# A nanobody against a uracil-DNA glycosylase-like protein

The target was a uracil-DNA glycosylase-like domain-containing protein from Dyadobacter, possibly a single domain of it. The structures and binding changes described here were computed, so they are presumably reasonable estimates, but none was measured.

Target sequence: MLAISEIYRPNQVKILFVAEAPGGGEKHFYHGNTNLYRTIRGAFEIVYGNFNSPEDFIKFFKSIGCFLDHLSQAPLDKTNRQARLEGRKSAVASLSSRINEMNPEIVVVLMREITPFVESALGQSNIRSVQSLLVVPYPAGSHANKQNCISEITQILKQYGPESDFA

Starting nanobody: QVQLVESGGGLVQPGGSLRLSCVASGFTSGEFESNWFRQAPGKEREFVAGVDSDGSDTYYADSVKGRFTVSRDDAKNTVYLQMNSLKPEDTGVYYCKRLLLGKIPPLWGQGTQVTVSS

Computed backbone of the complex, before any changes:
Amino acid sequence: MLAISEIYRPNQVKILFVAEAPGGGEKHFYHGNTNLYRTIRGAFEIVYGNFNSPEDFIKFFKSIGCFLDHLSQAPLDKTNRQARLEGRKSAVASLSSRINEMNPEIVVVLMREITPFVESALGQSNIRSVQSLLVVPYPAGSHANKQNCISEITQILKQYGPESDFA
Amino acid sequence: QVQLVESGGGLVQPGGSLRLSCVASGFTSGEFESNWFRQAPGKEREFVAGVDSDGSDTYYADSVKGRFTVSRDDAKNTVYLQMNSLKPEDTGVYYCKRLLLGKIPPLWGQGTQVTVSS
């Protein structure tokens, strides 16, 4: 099943951000209503300057070759550790197929705990374009986690994103 | 320099078995993913089976589940693909691939031919 994010995918994905799974209900990065959205936008604003609206940020995100996808395209049961792990493992084949289609140069894993599964998806993929696999702490549970996530995404943008006239 | 060398391919009748080996030459320290791919004439290369970096999880394409088994022998720096109940559709060049944690691009072997035909 194609995810809601499909309409926001650039023609060529340069930087693929990978989160664990979408939120339940109406929560989604591309709806602009998640902590992850606010955190990533915050990192982009540090490098590129403030955006006037969620739409302006999402257009810029797409225009520079960024895309956010999930290991699992369906919500996972966060209250059952075994079910969550099984869900992550079962989603690897789908992510591998999507990585093949997107052909990204940079993959940024947004949650330390899903890194082995994203590595497996990349390992099962047939692409040769990936230059780096980077891991960034998930921005939840504390202010420090959010600040660390912002700091690391900022550095990734300075290294791999377009140059900025802002700073 | 690390190189991956596949072996164990050959001609086999439908229903037969083969065991492929992938040996890494050179020293590989650290953890790595190991994956088998195959490519039939005129088709894209496709994933067959894999084992994750600590050996705890194995993965199989739907077309080979129950017939193929991937395993590792870290002492010999070798990954195996046991292929049972072979079908003509399994014909192709089989490649091994290693992804070392934190290193891109992955390493690929040169391939070994498997032909399933009467």
């Amino acid at each position: 099943m194609l995810a809601i994010s499909e309409i926001y995918r650039p023609n060529q994905v340069k930087i693929l951000f990978v989160a664990e799974a979408p939120g339940g209900g109406e929560k989604h990065f591309y709806h602009g209503n998640t902590n992850l959205y606010r955190t990533i936008r915050g990192a982009f604003e540090i490098v590129y300057g403030n955006f006037n609206s969620p739409e302006d940020f999402i257009k810029f995100f797409k225009s520079i070759g960024c895309f956010l996808d999930h290991l699992s395209q369906a919500p996972l049961d966060k209250t059952n550790r075994q079910a969550r792990l099984e869900g992550r493992k079962s989603a690897v084949a789908s992510l591998s197929s999507r990585i093949n289609e997107m052909n990204p140069e940079i993959v940024v894993v947004l949650m330390r705990e899903i890194t082995p599964f994203v590595e497996s998806a990349l390992g099962q993929s047939n692409i040769r374009s990936v230059q780096s696999l980077l891991v960034v702490p998930y921005p939840a549970g504390s202010h420090a986690n959010k600040q660390n996530c912002i700091s690391e995404i900022t550095q990734i943008l300075k290294q791999y994103g377009p140059e900025s006239d802002f700073a | 320099q690390v190189q991956l060398v596949e072996s164990g391919g050959g001609l086999v009748q439908p229903g037969g078995s083969l065991r492929l080996s992938c040996v890494a030459s050179g020293f590989t320290s650290g953890e790595f993913e190991s994956n088998w791919f195959r490519q039939a004439p005129g088709k894209e290369r496709e994933f067959v089976a894999g084992v994750d970096s600590d050996g705890s999880d194995t993965y199989y394409a739907d077309s080979v589940k129950g017939r193929f088994t991937v395993s590792r022998d870290d002492a010999k720096n070798t990954v195996y693909l046991q292929m049972n109940s072979l079908k003509p559709e399994d014909t192709g060049v089989y490649y091994c691939k290693r992804l070392l944690l934190g290193k891109i691009p992955p390493l690929w072997g040169q391939g070994t031919q498997v032909t399933v035909s009467s």

Numbering runs sequentially along each chain, without an antibody scheme. The site centred on the target helix spanning P116 to Q124. It also took in K89 and V92 on another helix, the loop that follows Q124, and strand residues S132 and L133.

The nanobody met this surface with all three CDRs and with framework residues F37, R45 and F47. Each mutant was made from the baseline, the best design up to that point, and compared with it.

## N35R + I104Y

For N35R + I104Y, the model expected binding to fall sharply. Binder N35, in CDR1, had hydrogen-bonded to the backbone of target G123, while I104, in CDR3, lay against target V130, Q131 and S132. The mutant had no reliable pose. Glycine allows a close approach, which a long arginine may have obstructed, though the tyrosine could also have interfered.

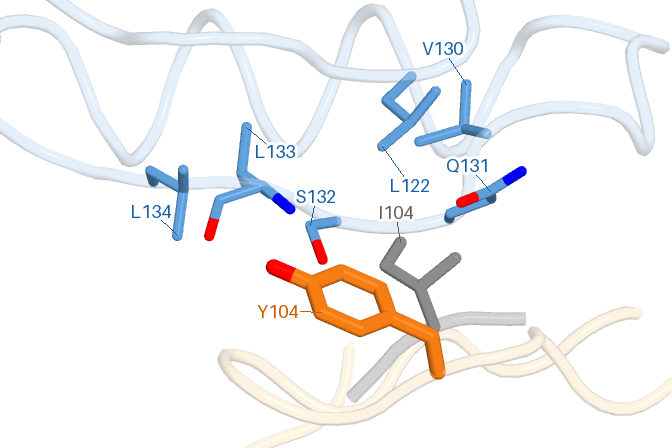
I104Y overlaid on the baseline pose near target V130, Q131 and S132, with the old side chain gray, the new one orange and target residues blue. In every panel, a dashed line is a polar contact in that particular model; the text follows the consensus of the predictions, so the two can differ.

## Y59V + L101N

With Y59V + L101N in place, the binder appeared in the prediction to fall far short of the baseline. The CDR2 ring of Y59 had spanned target K89, V92, S120 and Q124, and CDR3 residue L101 had rested on target E119. No dependable pose emerged, perhaps because valine lacked the reach and asparagine the nonpolar surface.

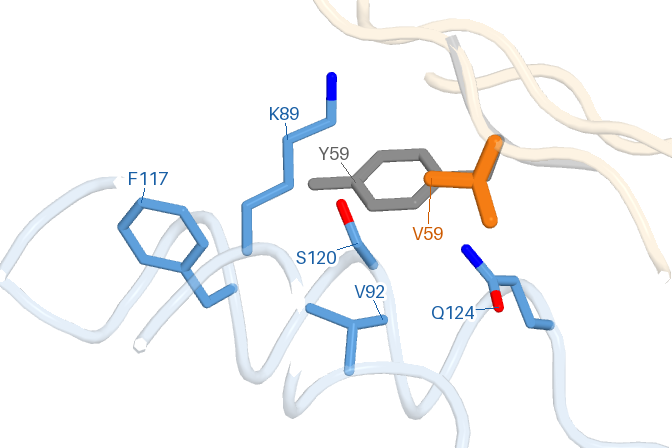
Y59V overlaid on the baseline pose beside target K89, V92, S120 and Q124.

## N35D + T58R

The predicted effect of N35D + T58R on target engagement was a large reduction, and the pose was uncertain. Unlike binder N35, aspartate cannot donate a side-chain hydrogen bond to the backbone of target G123. In CDR2, T58 had only grazed target K89, and arginine there may have brought like charges together.

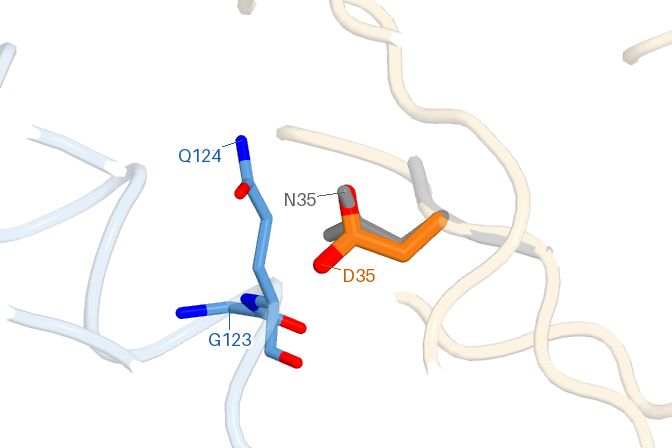
N35D overlaid on the baseline pose beside target G123 and Q124.

## D52L + L101A

Swapping in D52L + L101A was predicted to leave a much weaker binder. D52, in CDR2, had scarcely reached target S120, and L101 had leaned on target E119. Alanine offers little packing surface and leucine removed a charge, but without a trustworthy pose neither could be singled out.

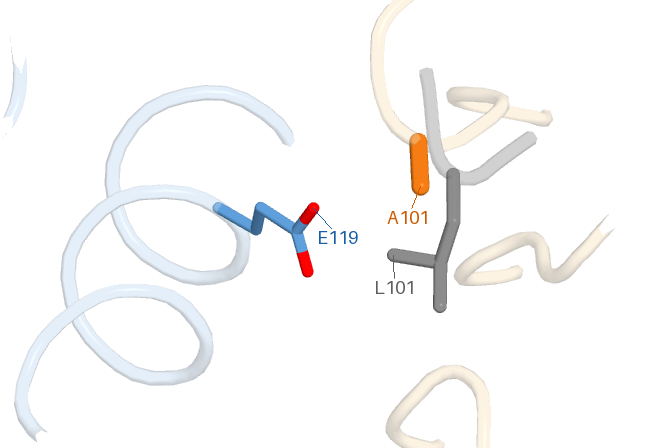
L101A near target E119.

## Y59R + L101D

Relative to the baseline, Y59R + L101D made the modelled interaction far weaker, with no settled pose. Arginine replaced the ring lying on target K89, and aspartate replaced the leucine lying on target E119. Both swaps therefore risked repulsion as well as lost packing.

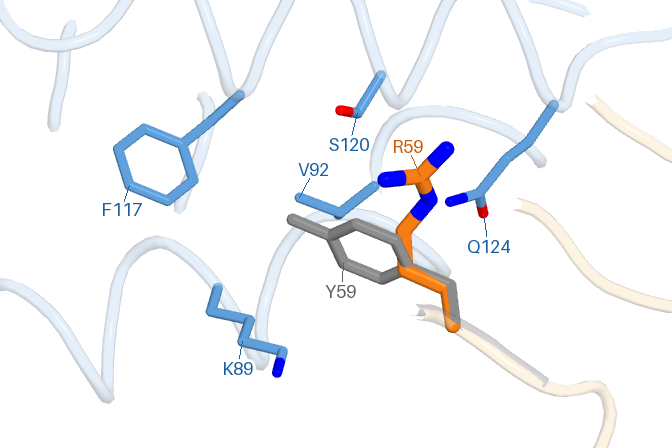
Y59R overlaid on the baseline pose near target K89, V92 and S120.

## D57L + T58I

With D57L + T58I, predicted binding came out stronger, and this mutant became the baseline. CDR2 residue D57 gave up a salt bridge to target K89, while the leucine kept contact with that lysine and reached target F117. The backbone of I58 gained a hydrogen bond to K89. Elsewhere, binder I104 picked up target L133 and binder L99 lost target L122.

An exposed salt bridge often yields little because water competes for both charges, so covering a phenylalanine may have been worth more. The two swaps were not tested separately.

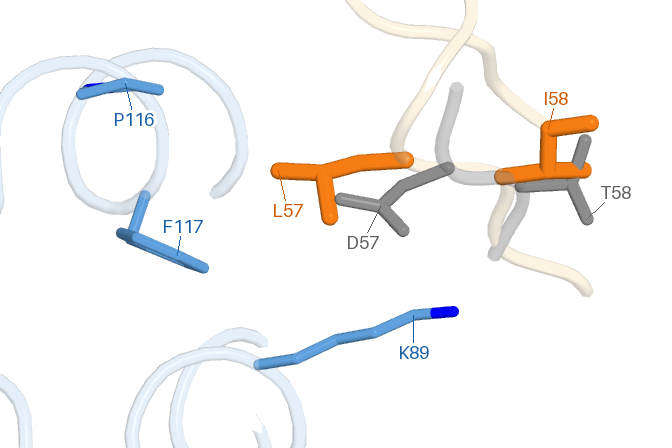
D57L + T58I beside target K89, P116 and F117.

## E33I + P105E

For E33I + P105E, the model expected binding to rise greatly, and both swaps joined the baseline. CDR1 residue E33 had hydrogen-bonded to target S120 but sat close to the like charge of target E119. Isoleucine lost that bond and still packed against E119. In CDR3, P105 had brushed target V130, whereas glutamate made no lasting contact.

Binder L99 regained target L122, although K97 loosened its hold on target L122 and G123, and F37 left target S125. Relief of repulsion was a plausible source of the gain, but an indirect effect of P105E remained possible.

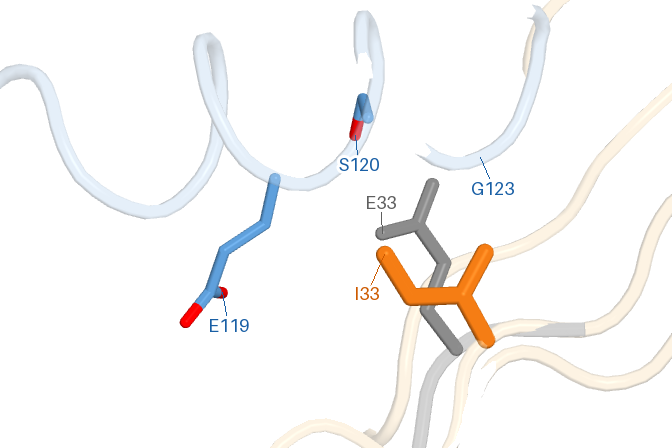
E33I beside target E119, S120 and G123.

## L99F + L101S

With L99F + L101S in place, the modelled binder appeared to underperform the baseline. CDR3 residue L99 had nestled against target L122 and I127, but phenylalanine lay on E119 and G123 instead. S101 and the backbone of binder G102 both hydrogen-bonded to target E119. These bonds apparently did not repay the lost leucine packing.

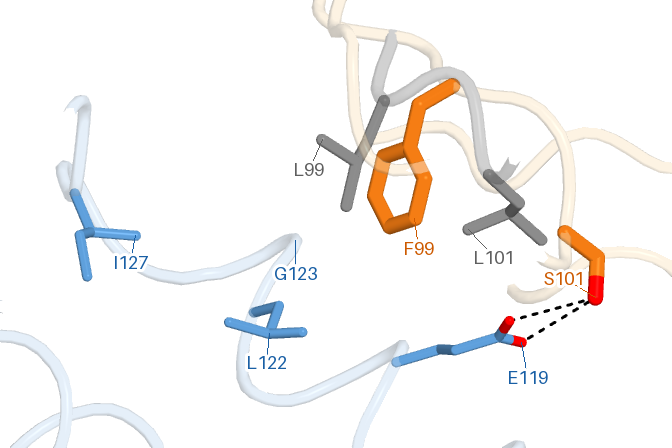
L99F + L101S among target E119, L122, G123 and I127.

## L99F + I104V

The computed effect of L99F + I104V was to reduce target engagement. F99 kept target L122 but lost I127. Where I104 had covered target V130, S132 and L133, the shorter valine reached V130 and Q131. Each swap thus gave up a hydrophobic partner, which may explain the decline.

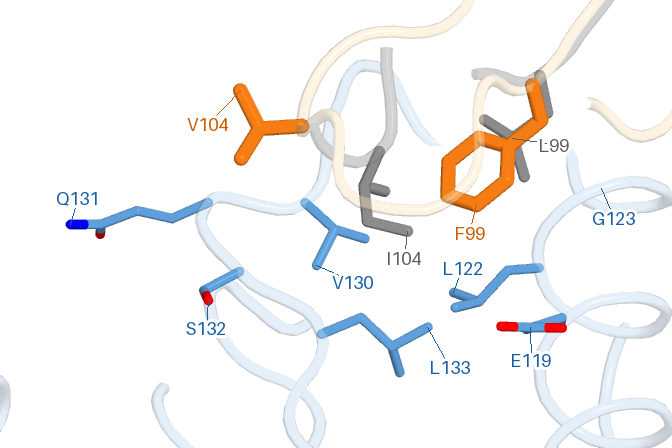
L99F + I104V near target L122, V130, Q131 and L133.

## L99F + G102R

Swapping in L99F + G102R left a binder predicted to be weaker. F99 touched target L122 and G123, again missing I127, and binder N35 no longer packed against G123. CDR3 position 102 had no persistent contact as either glycine or arginine. The recurring loss of I127 suggested that the ring fitted less well than leucine, though L99F was never tried alone.

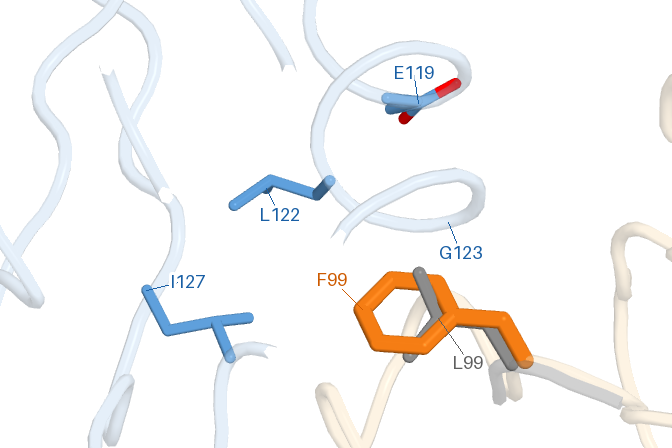
L99F near target E119, L122, G123 and I127.

## I58F + Y59R

Relative to the baseline, I58F + Y59R weakened the predicted interaction greatly, leaving no credible pose. I58 had bonded to target K89 through its backbone, so the need for its side chain was unclear. Losing the Y59 ring from target K89, V92 and S120, and placing a positive charge there, seemed the likelier cause.

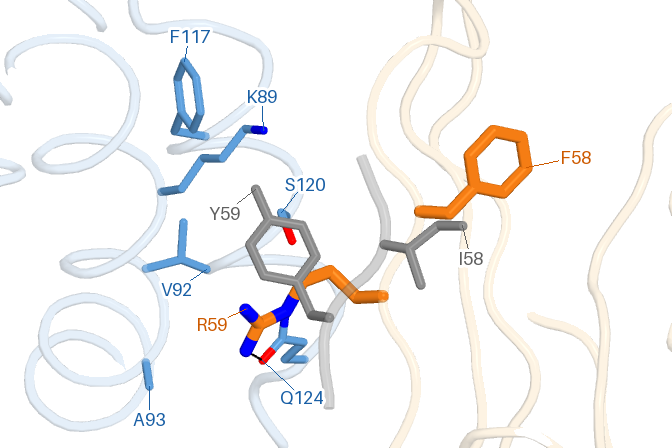
I58F + Y59R near target K89, V92, F117 and S120.

## I58R + L99Y

With I58R + L99Y, modelled binding came out far weaker, and the binder could not be placed with confidence. Arginine added positive charge where I58 had bonded to target K89. Tyrosine put a bulky, polar-tipped ring where L99 had met target L122 and I127. Either could have disrupted the fit.

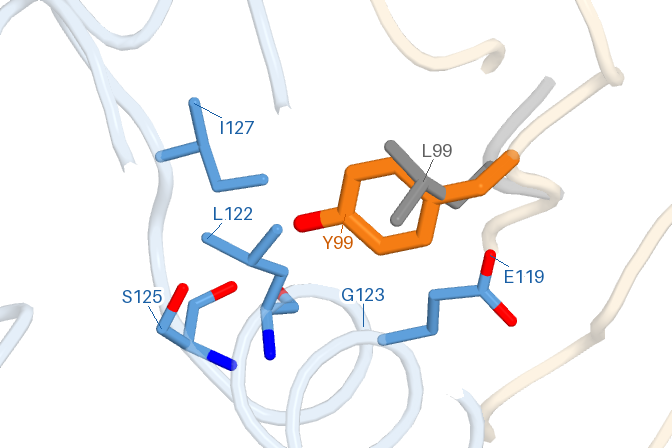
L99Y overlaid on the baseline pose near target L122 and I127.

## K97M + L101F

For K97M + L101F, the model expected a steep fall in binding and gave no reliable pose. CDR3 residue K97 had hydrogen-bonded to the backbone of target G123 and S125. Lysine suits the exposed carbonyls at a helix end, and methionine cannot donate such bonds. Replacing L101 with a ring beside target E119 may have added to the loss.

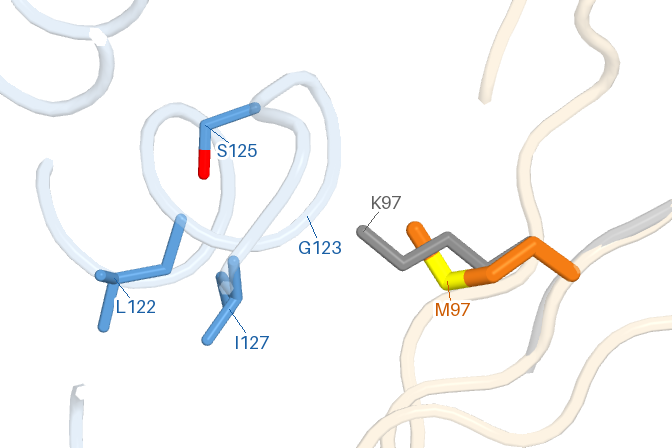
K97M overlaid on the baseline pose near target L122, G123 and S125.

## D52S + I104V

With D52S + I104V in place, predicted binding fell far below the baseline. Yet serine skimmed target S120 just as D52 had, and valine kept the contacts of I104 with target V130, S132 and L133. The contacts did not explain this result.

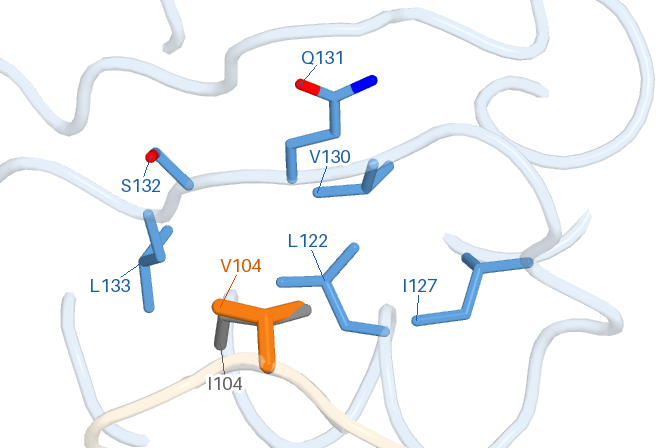
I104V beside target V130, S132 and L133.

## I33T + L101S

The modelled effect of I33T + L101S was reduced engagement. Threonine stayed against target E119, as I33 had, and serine traded the packing of L101 for a hydrogen bond to it. Binder K97 recovered contacts with target L122 and G123, and F37 with target S125. Despite these additions, the surface around E119 seemed better served by nonpolar side chains.

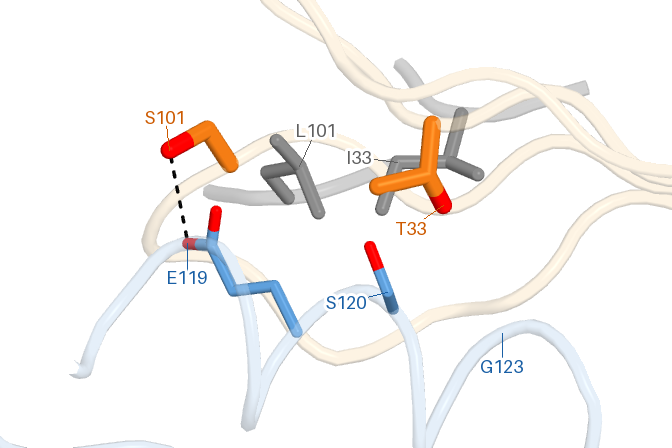
I33T + L101S near target E119, S120 and G123.

## N35R + L57I

Swapping in N35R + L57I was expected to leave a far poorer binder, and its pose was unresolved. Arginine again replaced the compact asparagine bonded to target G123. L57, by now resting on target P116 and F117, changed only in branching. Crowding at G123 was the more obvious explanation, though unproven.

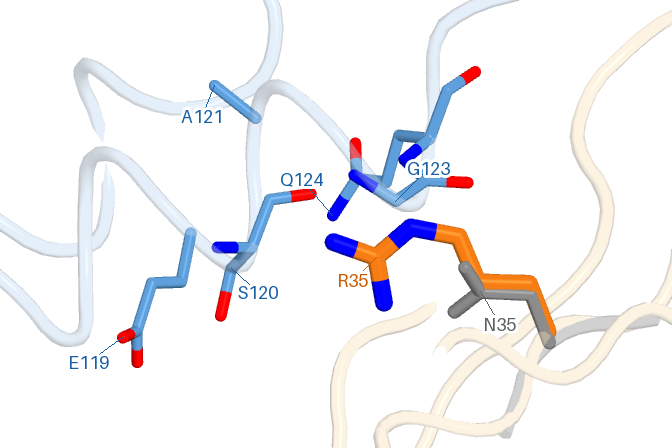
N35R overlaid on the baseline pose near target S120, G123 and Q124.

## L57W + Y59I

Relative to the baseline, L57W + Y59I made the computed interaction much weaker, with no convincing pose. Tryptophan may have been too large for the place of L57 on target P116 and F117. Isoleucine may have been too short to span target K89, V92 and S120 as Y59 had.

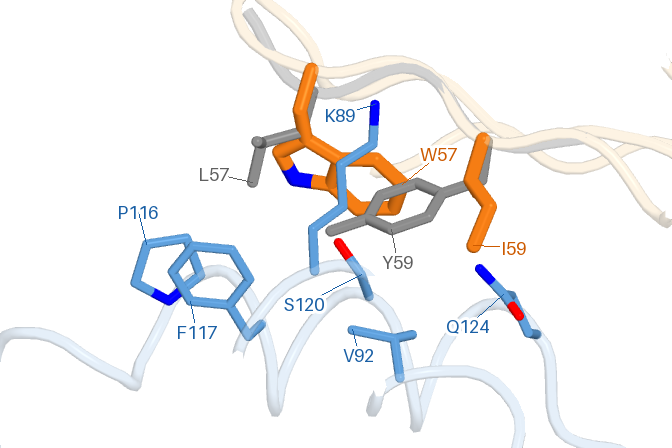
L57W + Y59I overlaid on the baseline pose near target K89, V92, P116 and F117.

## L57F + Y59S

With L57F + Y59S, predicted binding came out weaker. F57 left target P116 and F117 and took over the tyrosine's contacts with K89, V92 and S120. S59 hydrogen-bonded to target Q124, while binder I58 lost its bond to K89. The substitute ring may explain why this mutant, unlike the others lacking Y59, kept a defined pose.

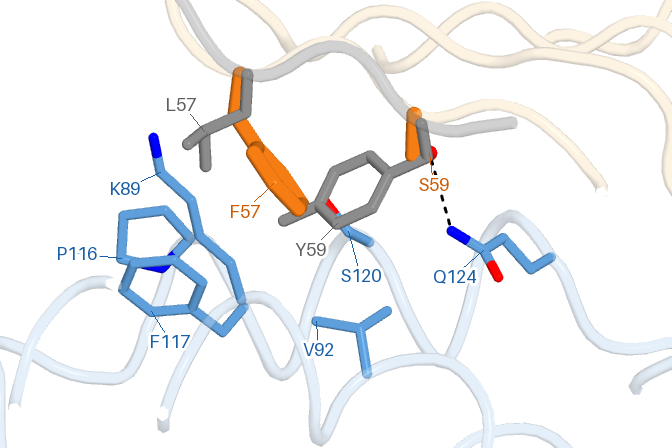
L57F + Y59S among target K89, V92, F117, S120 and Q124.

## The final design

The best design carried E33I + D57L + T58I + P105E. It was predicted to bind far better than the starting nanobody, with a confidently modelled interface.

Final nanobody: QVQLVESGGGLVQPGGSLRLSCVASGFTSGEFISNWFRQAPGKEREFVAGVDSDGSLIYYADSVKGRFTVSRDDAKNTVYLQMNSLKPEDTGVYYCKRLLLGKIEPLWGQGTQVTVSS

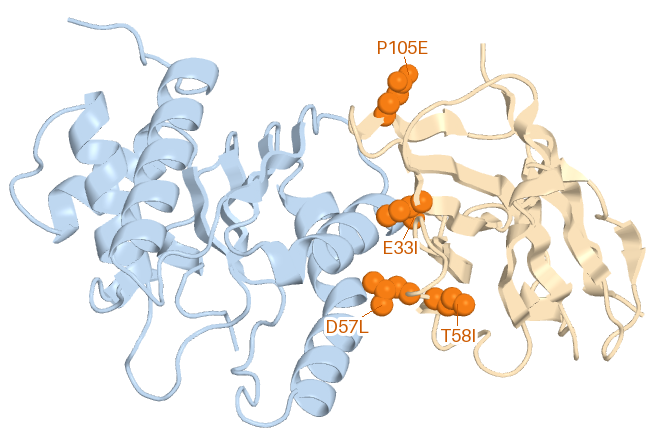
The final complex, with the target pale blue, the binder pale orange and side chains that differ from the start as orange spheres.

## What the target wants from a binder

Because every swap came paired with another, these preferences are inferences. The predictions favored aliphatic side chains at binder positions 33 and 101 against target E119, at 57 against target P116 and F117, and at 99 against target L122 and I127. They also favored isoleucine at 104 over target V130, S132 and L133, and tyrosine at 59 across target K89, V92 and S120. Framework F37 and F47, never varied, rested on target Q124.

The favored polar contacts involved backbone: binder N35 to target G123, binder K97 to target G123 and S125, and the main chain of binder I58 to target K89.

The predictions disfavored acids facing target E119, arginine near target K89, a long or charged residue at binder 35, and rings at binder 99. They also argued for keeping binder D52 despite its slight contact. Throughout, an extra hydrogen bond did not appear to make up for well-fitted nonpolar packing.